# Design review of a minibinder against gamma-glutamylcyclotransferase

The starting design was a 67-residue, three-helix minibinder set against the gamma-glutamylcyclotransferase of an Alphaproteobacteria bacterium. Every structure and change in binding described here was predicted, and none was measured.

Target sequence: MPRARVTQQNRPAKLYFAYGSNMHMPSMRIRCPRARLLSTAMLSDWEFFINTQGYASIRPVDDQEVHGALWTIGPREEAALNLYEDIADQLYLRVTVNVISSRETYRDVLTYVATNRRPGRPRAGYMPLVHESAEQLDLPEGYRDFLRTWD

Starting binder sequence: MSEYLKEGLNLFSKSYVAEDLLKSAQSRIKFLEESSDPEDEEEDKEELENRKEFVKAFLEKLKEAAQ

The binder's second helix lay across the target, with Tyr16 on target Gly125, Pro128 and Leu129, Asp20 and Ser24 against target Ser27 and Arg31, and Phe31 on target Arg76, Ala79, Ala80 and Leu83. Side chains from all three helices met around target Ile30. Binder Lys14 formed a salt bridge with target Glu132, and binder Asp40, Glu43 and Asp44 paired with target arginines.

Each mutant carried substitutions in the binder and was compared with the reference, meaning the best design up to that point.

1. Leu11 to Ile with Glu43 to Ser was predicted to be deleterious. Isoleucine, in the loop after the first helix, still rested on target Pro26. Serine in the third helix hardly reached target Arg34, with which glutamate had formed a salt bridge. That lost charge pair was the likelier cost.

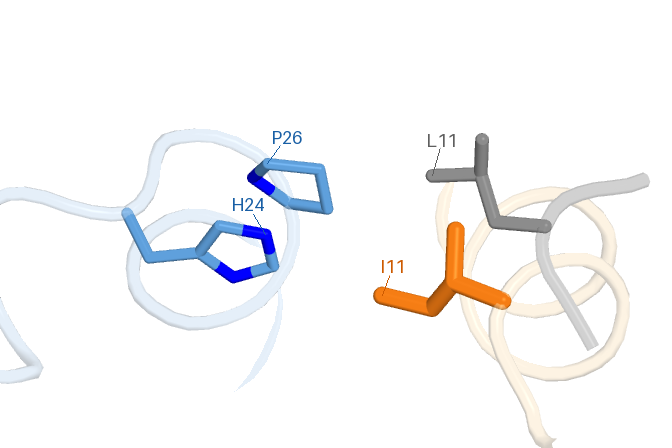
Binder Leu11 to Ile near target His24 and Pro26, with the old side chain gray, the new one orange and target residues blue. These views use one predicted model apiece and draw its polar contacts as dashes; a bond that most other predictions lack is treated as absent in the text.

2. With Leu21 to Tyr and Glu43 to Gln, computed binding went down. The larger ring in the second helix exchanged target Ser27 for His24 while keeping Pro26 and Ile30. Binder Tyr4 and Leu5 came off target Ile30, and binder Leu11 off target Pro26, which suggested crowding. Glutamine offered target Arg34 only a hydrogen bond in place of the salt bridge.

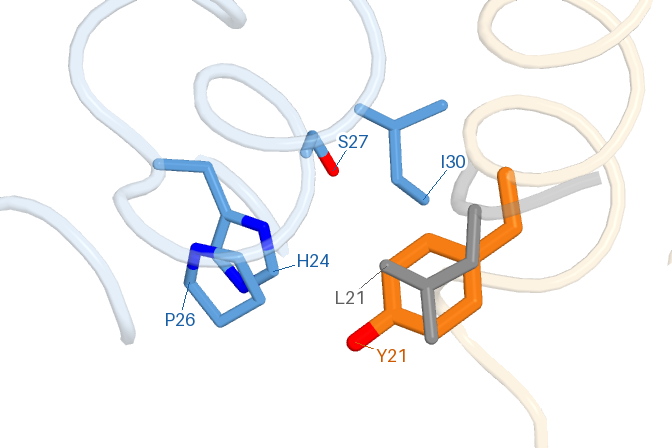
Binder Leu21 to Tyr among target His24, Pro26, Ser27 and Ile30.

3. Tyr4 to Glu together with Ala25 to Asp was predicted to be severely damaging. The complex could not be modelled reliably, so the new contacts were unknown. Tyr4, in the first helix, had covered target Arg29 and Ile30, and Ala25, in the second, had grazed Ile30. Carboxylates so near a nonpolar side chain may have been costly to shield from water.

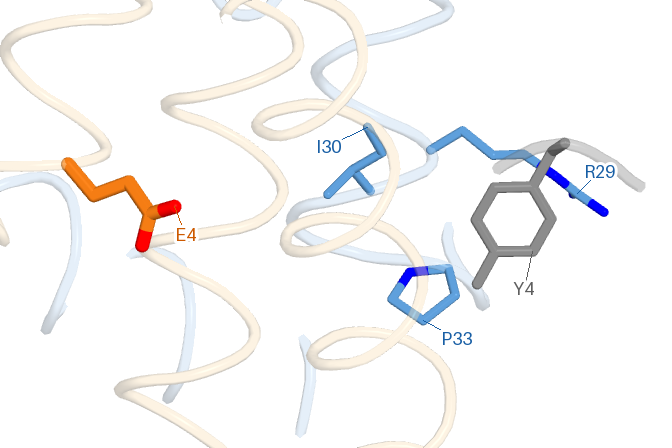
Binder Tyr4 to Glu by target Arg29, Ile30 and Pro33, with the mutant laid onto the earlier pose.

4. Asp20 to Asn and Asp40 to Tyr improved the modelled interface, and this mutant became the reference. Asparagine gave up the salt bridge to target Arg31 but kept the hydrogen bond to target Ser27 and the contact with Leu129. Tyrosine, in the loop before the third helix, surrendered salt bridges to target Arg11 and Arg76 yet still lay against Arg76, which now paired with binder Asp37. An aromatic ring suits the flat end of an arginine, and a neutral amide is easier to bury than an acid. Either could have helped.

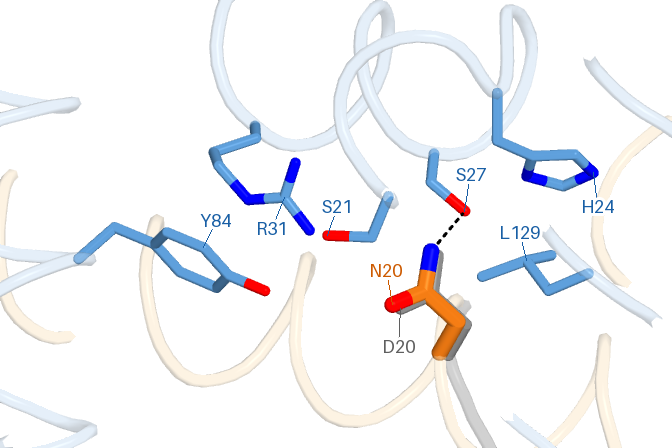
Binder Asp20 to Asn near target Ser27, Arg31, Tyr84 and Leu129.

5. The mutant with Ser24 to Thr and Lys30 to Gly was expected to be a much weaker binder. Threonine kept the hydrogen bond to target Arg31 but lost touch with Ser27. Glycine removed a side chain that had lain on target Leu83 and Ile87, and may also have loosened the second helix, where both substitutions fell. Binder Asp37 lost its salt bridge, and binder Phe54 left target Ile30.

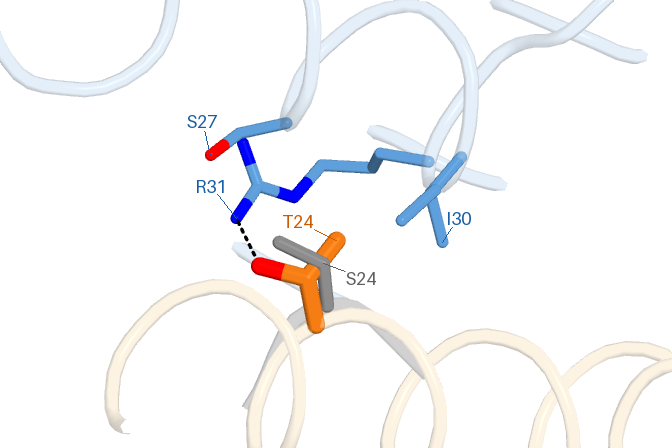
Binder Ser24 to Thr beside target Ser27, Ile30 and Arg31.

6. Leu11 to Arg and Glu47 to Pro sent computed binding sharply down. Arginine left target Pro26 for a salt bridge with target Glu132. Glu47 had only brushed target Pro33, but proline lacks the backbone hydrogen that a helix needs and may have distorted the third helix. In keeping with that, binder Arg51 lost its hydrogen bond to the backbone of target Ile30.

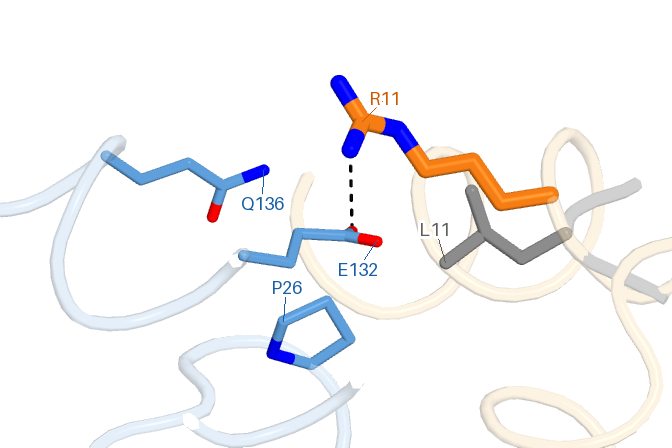
Binder Leu11 to Arg with target Pro26, Glu132 and Gln136.

7. The modelled interface deteriorated greatly with Glu19 to Asp and Glu47 to Leu. The glutamates had only skimmed target Ala124 and Pro33, respectively, and neither replacement made a lasting contact, so direct contacts did not explain the result. The visible losses were at target Ile30, from which binder Leu5 and Arg51 both withdrew.

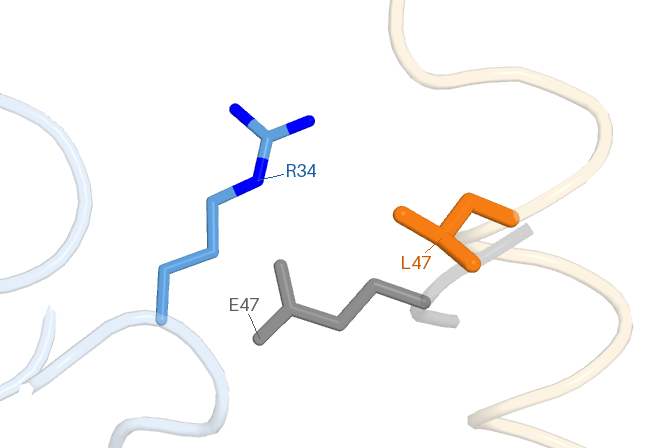
Binder Glu47 to Leu near target Arg34, with the old binder laid onto the new pose.

8. Tyr4 to Glu, paired with Glu47 to Val, was predicted to be strongly deleterious. Neither new side chain engaged the target consistently, and the tyrosine's cover over target Arg29 and Ile30 was gone. Binder Phe31 also shifted from target Arg76 toward Leu83. Both positions had already been altered in mutants that fared badly, so either could have been responsible.

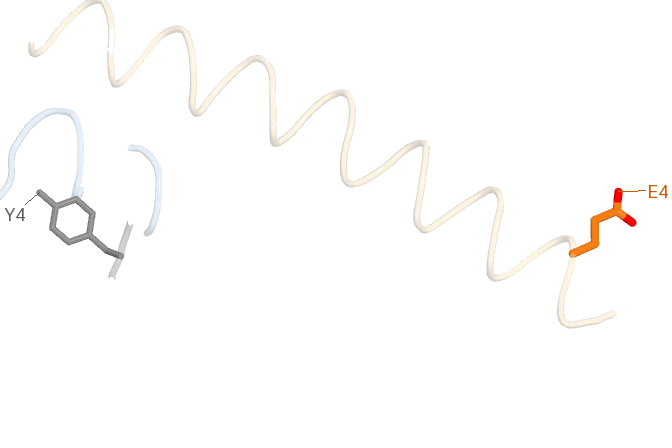
Binder Tyr4 to Glu, with the old binder laid onto the new pose and no target residue near enough to draw.

9. Tyr4 to Leu and Arg28 to Lys were together predicted to be highly damaging. No dependable pose emerged. In the reference, Arg28 of the second helix had lain on target Arg31 and Pro33 and hydrogen-bonded to the Arg31 backbone. Leucine kept nonpolar character and lysine kept the charge, so the flat shapes of tyrosine and arginine may have mattered.

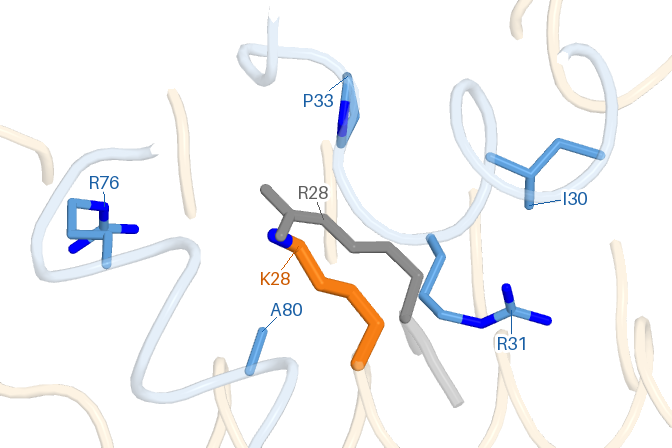
Binder Arg28 to Lys near target Ile30, Arg31, Pro33 and Arg76.

10. Computed binding fell steeply with Phe31 to Ile and Asp37 to Ser. Isoleucine retained target Arg76, Ala79 and Ala80 and added Leu83, while serine in the loop forfeited the salt bridge to Arg76. Farther along the interface, binder Tyr16 lost target Pro128 and its hydrogen bond to Glu132, and binder Asn20 lost its bond to target Ser27. The second helix appeared to have been reseated.

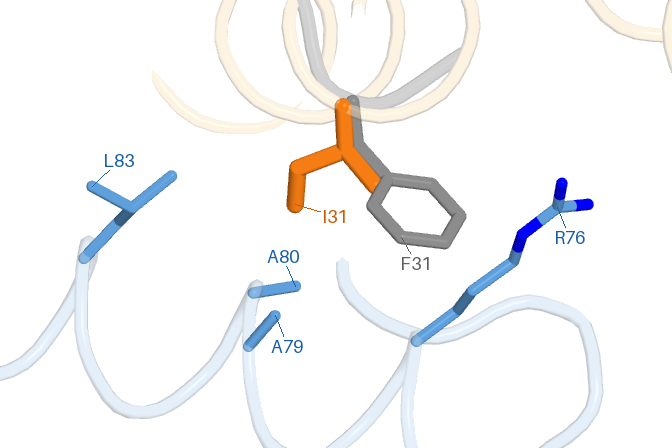
Binder Phe31 to Ile against target Arg76, Ala79, Ala80 and Leu83, with the old binder laid onto the new pose.

11. Leu11 to Phe with Arg28 to Lys was expected to give a far weaker binder. Phenylalanine did not take over leucine's place on target Pro26. Lysine preserved the backbone hydrogen bond to target Arg31 but no longer covered Pro33. Each substitution thus uncovered a proline ring, a plausible loss of nonpolar packing.

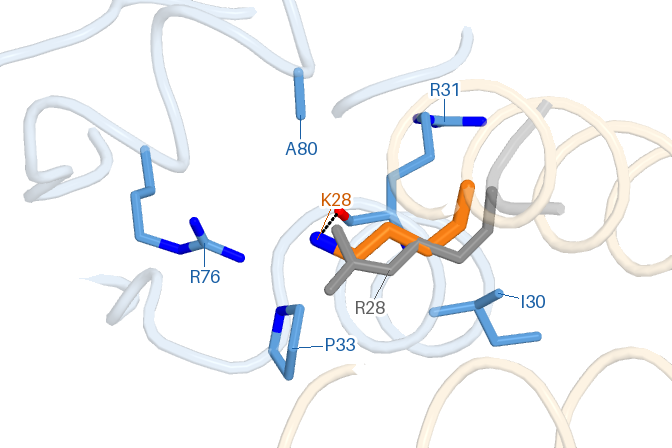
Binder Arg28 to Lys alongside target Arg31, Pro33 and Arg76.

12. Ser24 to Arg and Glu43 to Asp caused a large deterioration of the modelled interface. Arginine found hydrogen bonds to target Ser21, Asn22 and the Ser27 backbone, but brought its positive charge close to target Arg31. It also left target Ile30, as did binder Tyr4 and Leu5. Aspartate, one carbon shorter than glutamate, scarcely reached target Arg34. The new hydrogen bonds apparently could not offset these changes.

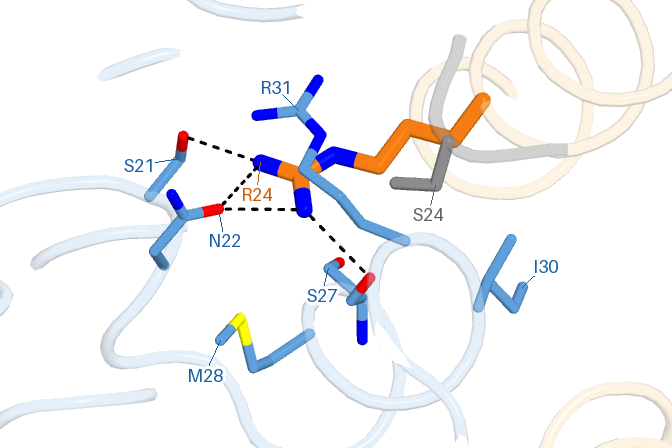
Binder Ser24 to Arg among target Ser21, Asn22, Ser27, Ile30 and Arg31.

13. The combination of Ser24 to Lys and Ser35 to Asp was predicted to be very damaging. The binder could not be placed with confidence. Ser35, in the loop after the second helix, had hydrogen-bonded to target Arg76, a role aspartate could in principle fill. Suspicion therefore leaned toward position 24, where threonine, arginine and lysine were all bulkier than serine, and the last two matched the charge of target Arg31.

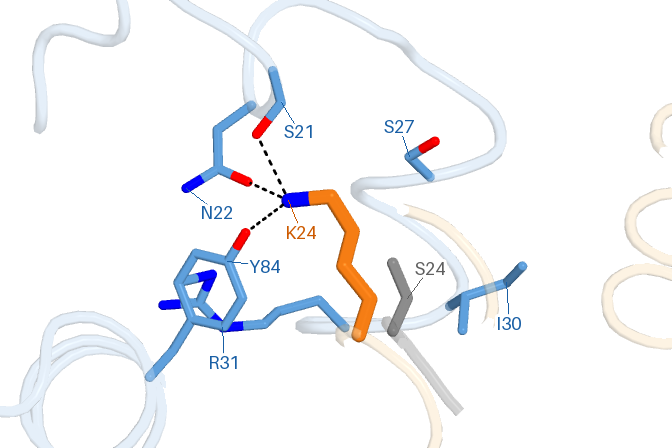
Binder Ser24 to Lys near target Ser27, Ile30, Arg31 and Tyr84.

14. With Val17 to Arg and Phe31 to Trp, computed binding dropped substantially. Valine in the second helix had been marginal to the interface, whereas arginine lay on target Leu129 and paired with Glu132. Binder Lys14 lost its own salt bridge to that glutamate, so one pair merely replaced another. Tryptophan added target Leu83 to phenylalanine's contacts, but binder Arg28 lost its backbone hydrogen bond, perhaps displaced by the larger ring.

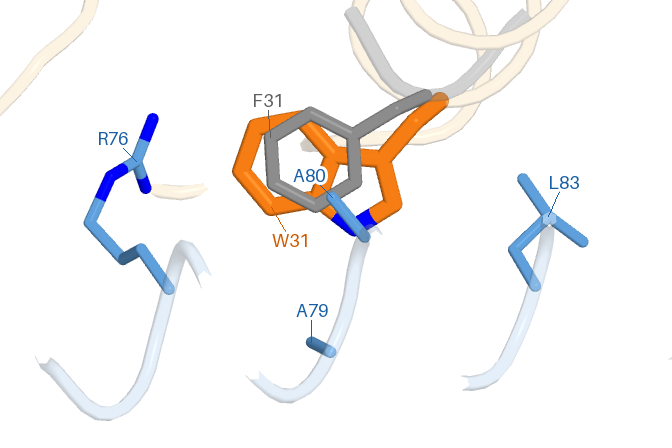
Binder Phe31 to Trp against target Arg76, Ala79, Ala80 and Leu83.

15. Ser15 to Lys with Arg51 to Tyr was predicted to be beneficial and became the reference. Position 15, in the second helix, had no stable target contact before or after. Tyrosine in the third helix kept arginine's packing on target Ile30 and the hydrogen bond to its backbone, while removing a positive charge from an arginine-rich neighbourhood. That made it the more plausible contributor, although it was not isolated. Binder Tyr4 gained target Pro33 and binder Lys23 regained target Tyr84, while binder Arg28 lost its hydrogen bond.

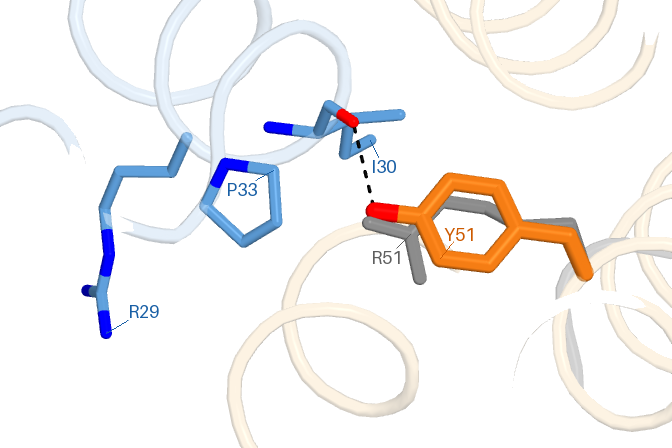
Binder Arg51 to Tyr beside target Arg29, Ile30 and Pro33.

16. Tyr16 to Phe and Leu21 to Ile were jointly predicted to be advantageous, and both were carried into the reference. Phenylalanine stayed on target Gly125, Pro128 and Leu129, and now rested against Glu132 without a hydrogen bond, so the hydroxyl seemed dispensable. Isoleucine touched target Pro26, Ser27 and Ile30 just as leucine had. The gain may have come from a finer fit, which the contacts did not resolve.

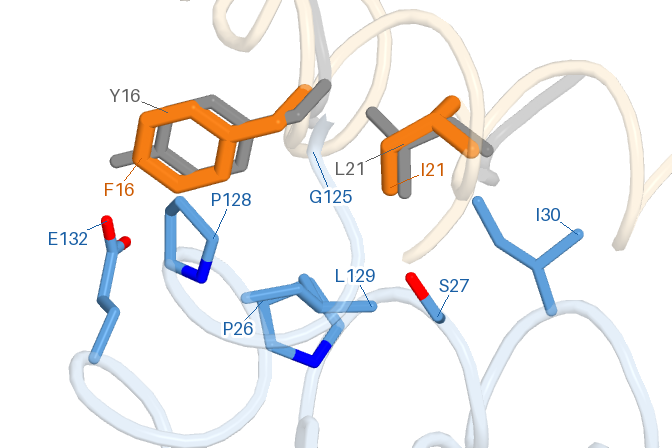
Binder Tyr16 to Phe and Leu21 to Ile with target Pro26, Ile30, Pro128, Leu129 and Glu132.

17. Phe16 to Leu and Phe31 to Leu made the modelled interface deteriorate markedly. Leu16 moved off target Pro128, Leu129 and Glu132 to sit on Arg123, Gly125 and Tyr126. Leu31 lost target Arg76 and picked up Leu83, which binder Glu34 vacated. Without a broad ring at either end, the second helix seemed to slip, and a new hydrogen bond from binder Asn20 to target Tyr84 did not compensate.

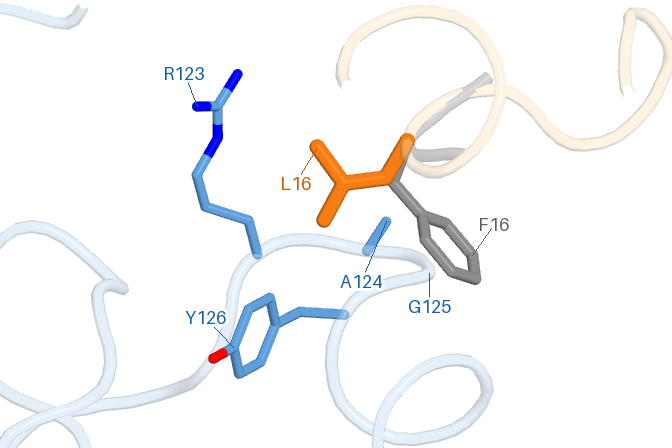
Binder Phe16 to Leu by target Arg123, Gly125 and Tyr126, with the old binder laid onto the new pose.

18. Gly8 to Phe with Phe16 to Ile was expected to yield a weaker binder. Where glycine in the first helix had barely met target Ile30, the new ring covered Pro26, Arg29 and Ile30, apparently at the expense of binder Tyr4 and Leu5, which both lost Ile30. Isoleucine at 16 retained only target Pro128, again suggesting that an aliphatic side chain covered that surface poorly.

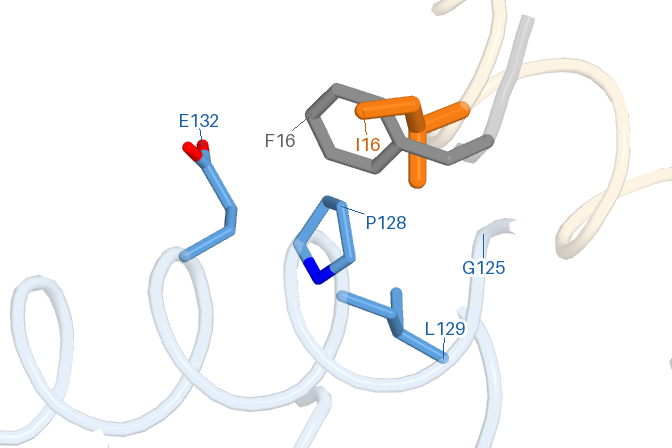
Binder Phe16 to Ile near target Gly125, Pro128, Leu129 and Glu132.

19. Leu11 to Met and Arg28 to Leu were predicted to be heavily deleterious. Methionine abandoned target Pro26 and only grazed Glu132. Leucine at 28 kept target Pro33 and removed a positive charge from beside target Arg76, yet that relief did not rescue the mutant. The salt bridge between binder Glu43 and target Arg34 also disappeared.

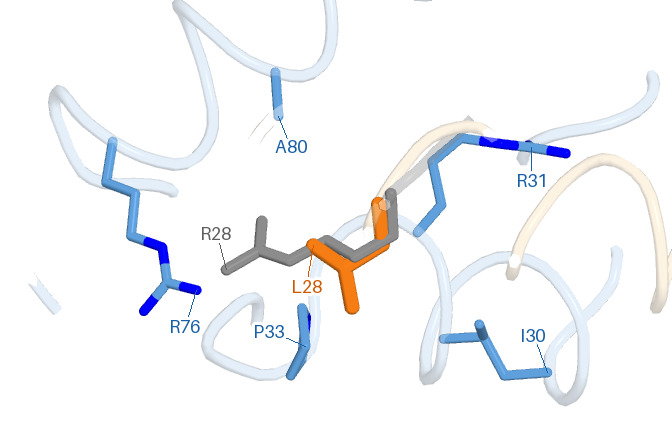
Binder Arg28 to Leu near target Arg31, Pro33 and Arg76.

The best design overall was mutant 16, which combined Ser15 to Lys, Tyr16 to Phe, Asp20 to Asn, Leu21 to Ile, Asp40 to Tyr and Arg51 to Tyr. It was predicted to be a far stronger binder than the starting design, and its interface was modelled with confidence.

Final binder sequence: MSEYLKEGLNLFSKKFVAENILKSAQSRIKFLEESSDPEYEEEDKEELENYKEFVKAFLEKLKEAAQ

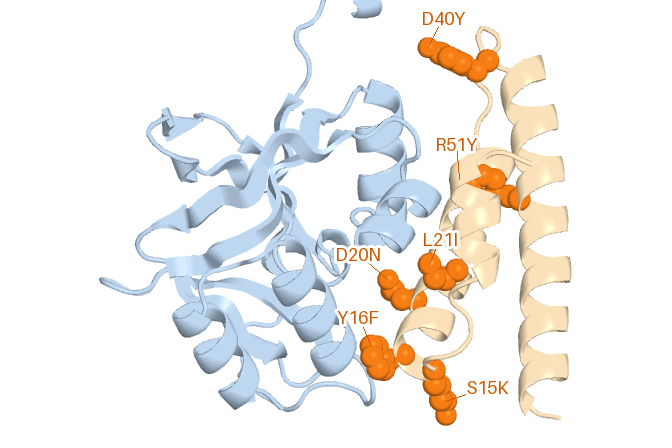
The final complex, with the target pale blue, the binder pale orange and side chains that differ from the start as orange spheres.

Because substitutions came in pairs, the preferences at individual positions remained inferences. The predictions favored a close nonpolar enclosure of target Ile30 by binder Tyr4, Leu5, Ile21, Tyr51 and Phe54, with binder Leu11 on target Pro26. They favored phenylalanine at both ends of the second helix, at 16 against target Pro128 and Leu129 and at 31 against target Arg76, Ala79 and Ala80. Between these, the preferred side chains were a neutral Asn20 bonded to target Ser27, a small Ser24 beside target Arg31, and Arg28 over target Pro33. Around the edge, the best model had binder Tyr40, Asp37 and Asp44 on target Arg76, a full-length Glu43 reaching target Arg34, and binder Lys14 paired with target Glu132.

The predictions disfavored added bulk at binder positions 8, 21 and 24, positive charge beside target Arg31, acids near target Ile30, and aliphatic replacements for the rings at 4, 16 and 31. Every mutant that altered binder Leu11, Arg28, Glu43 or Glu47 fared worse, even though Glu47 hardly met the target. New salt bridges and hydrogen bonds did not pay where the packing on target Pro26 and Ile30 was disturbed.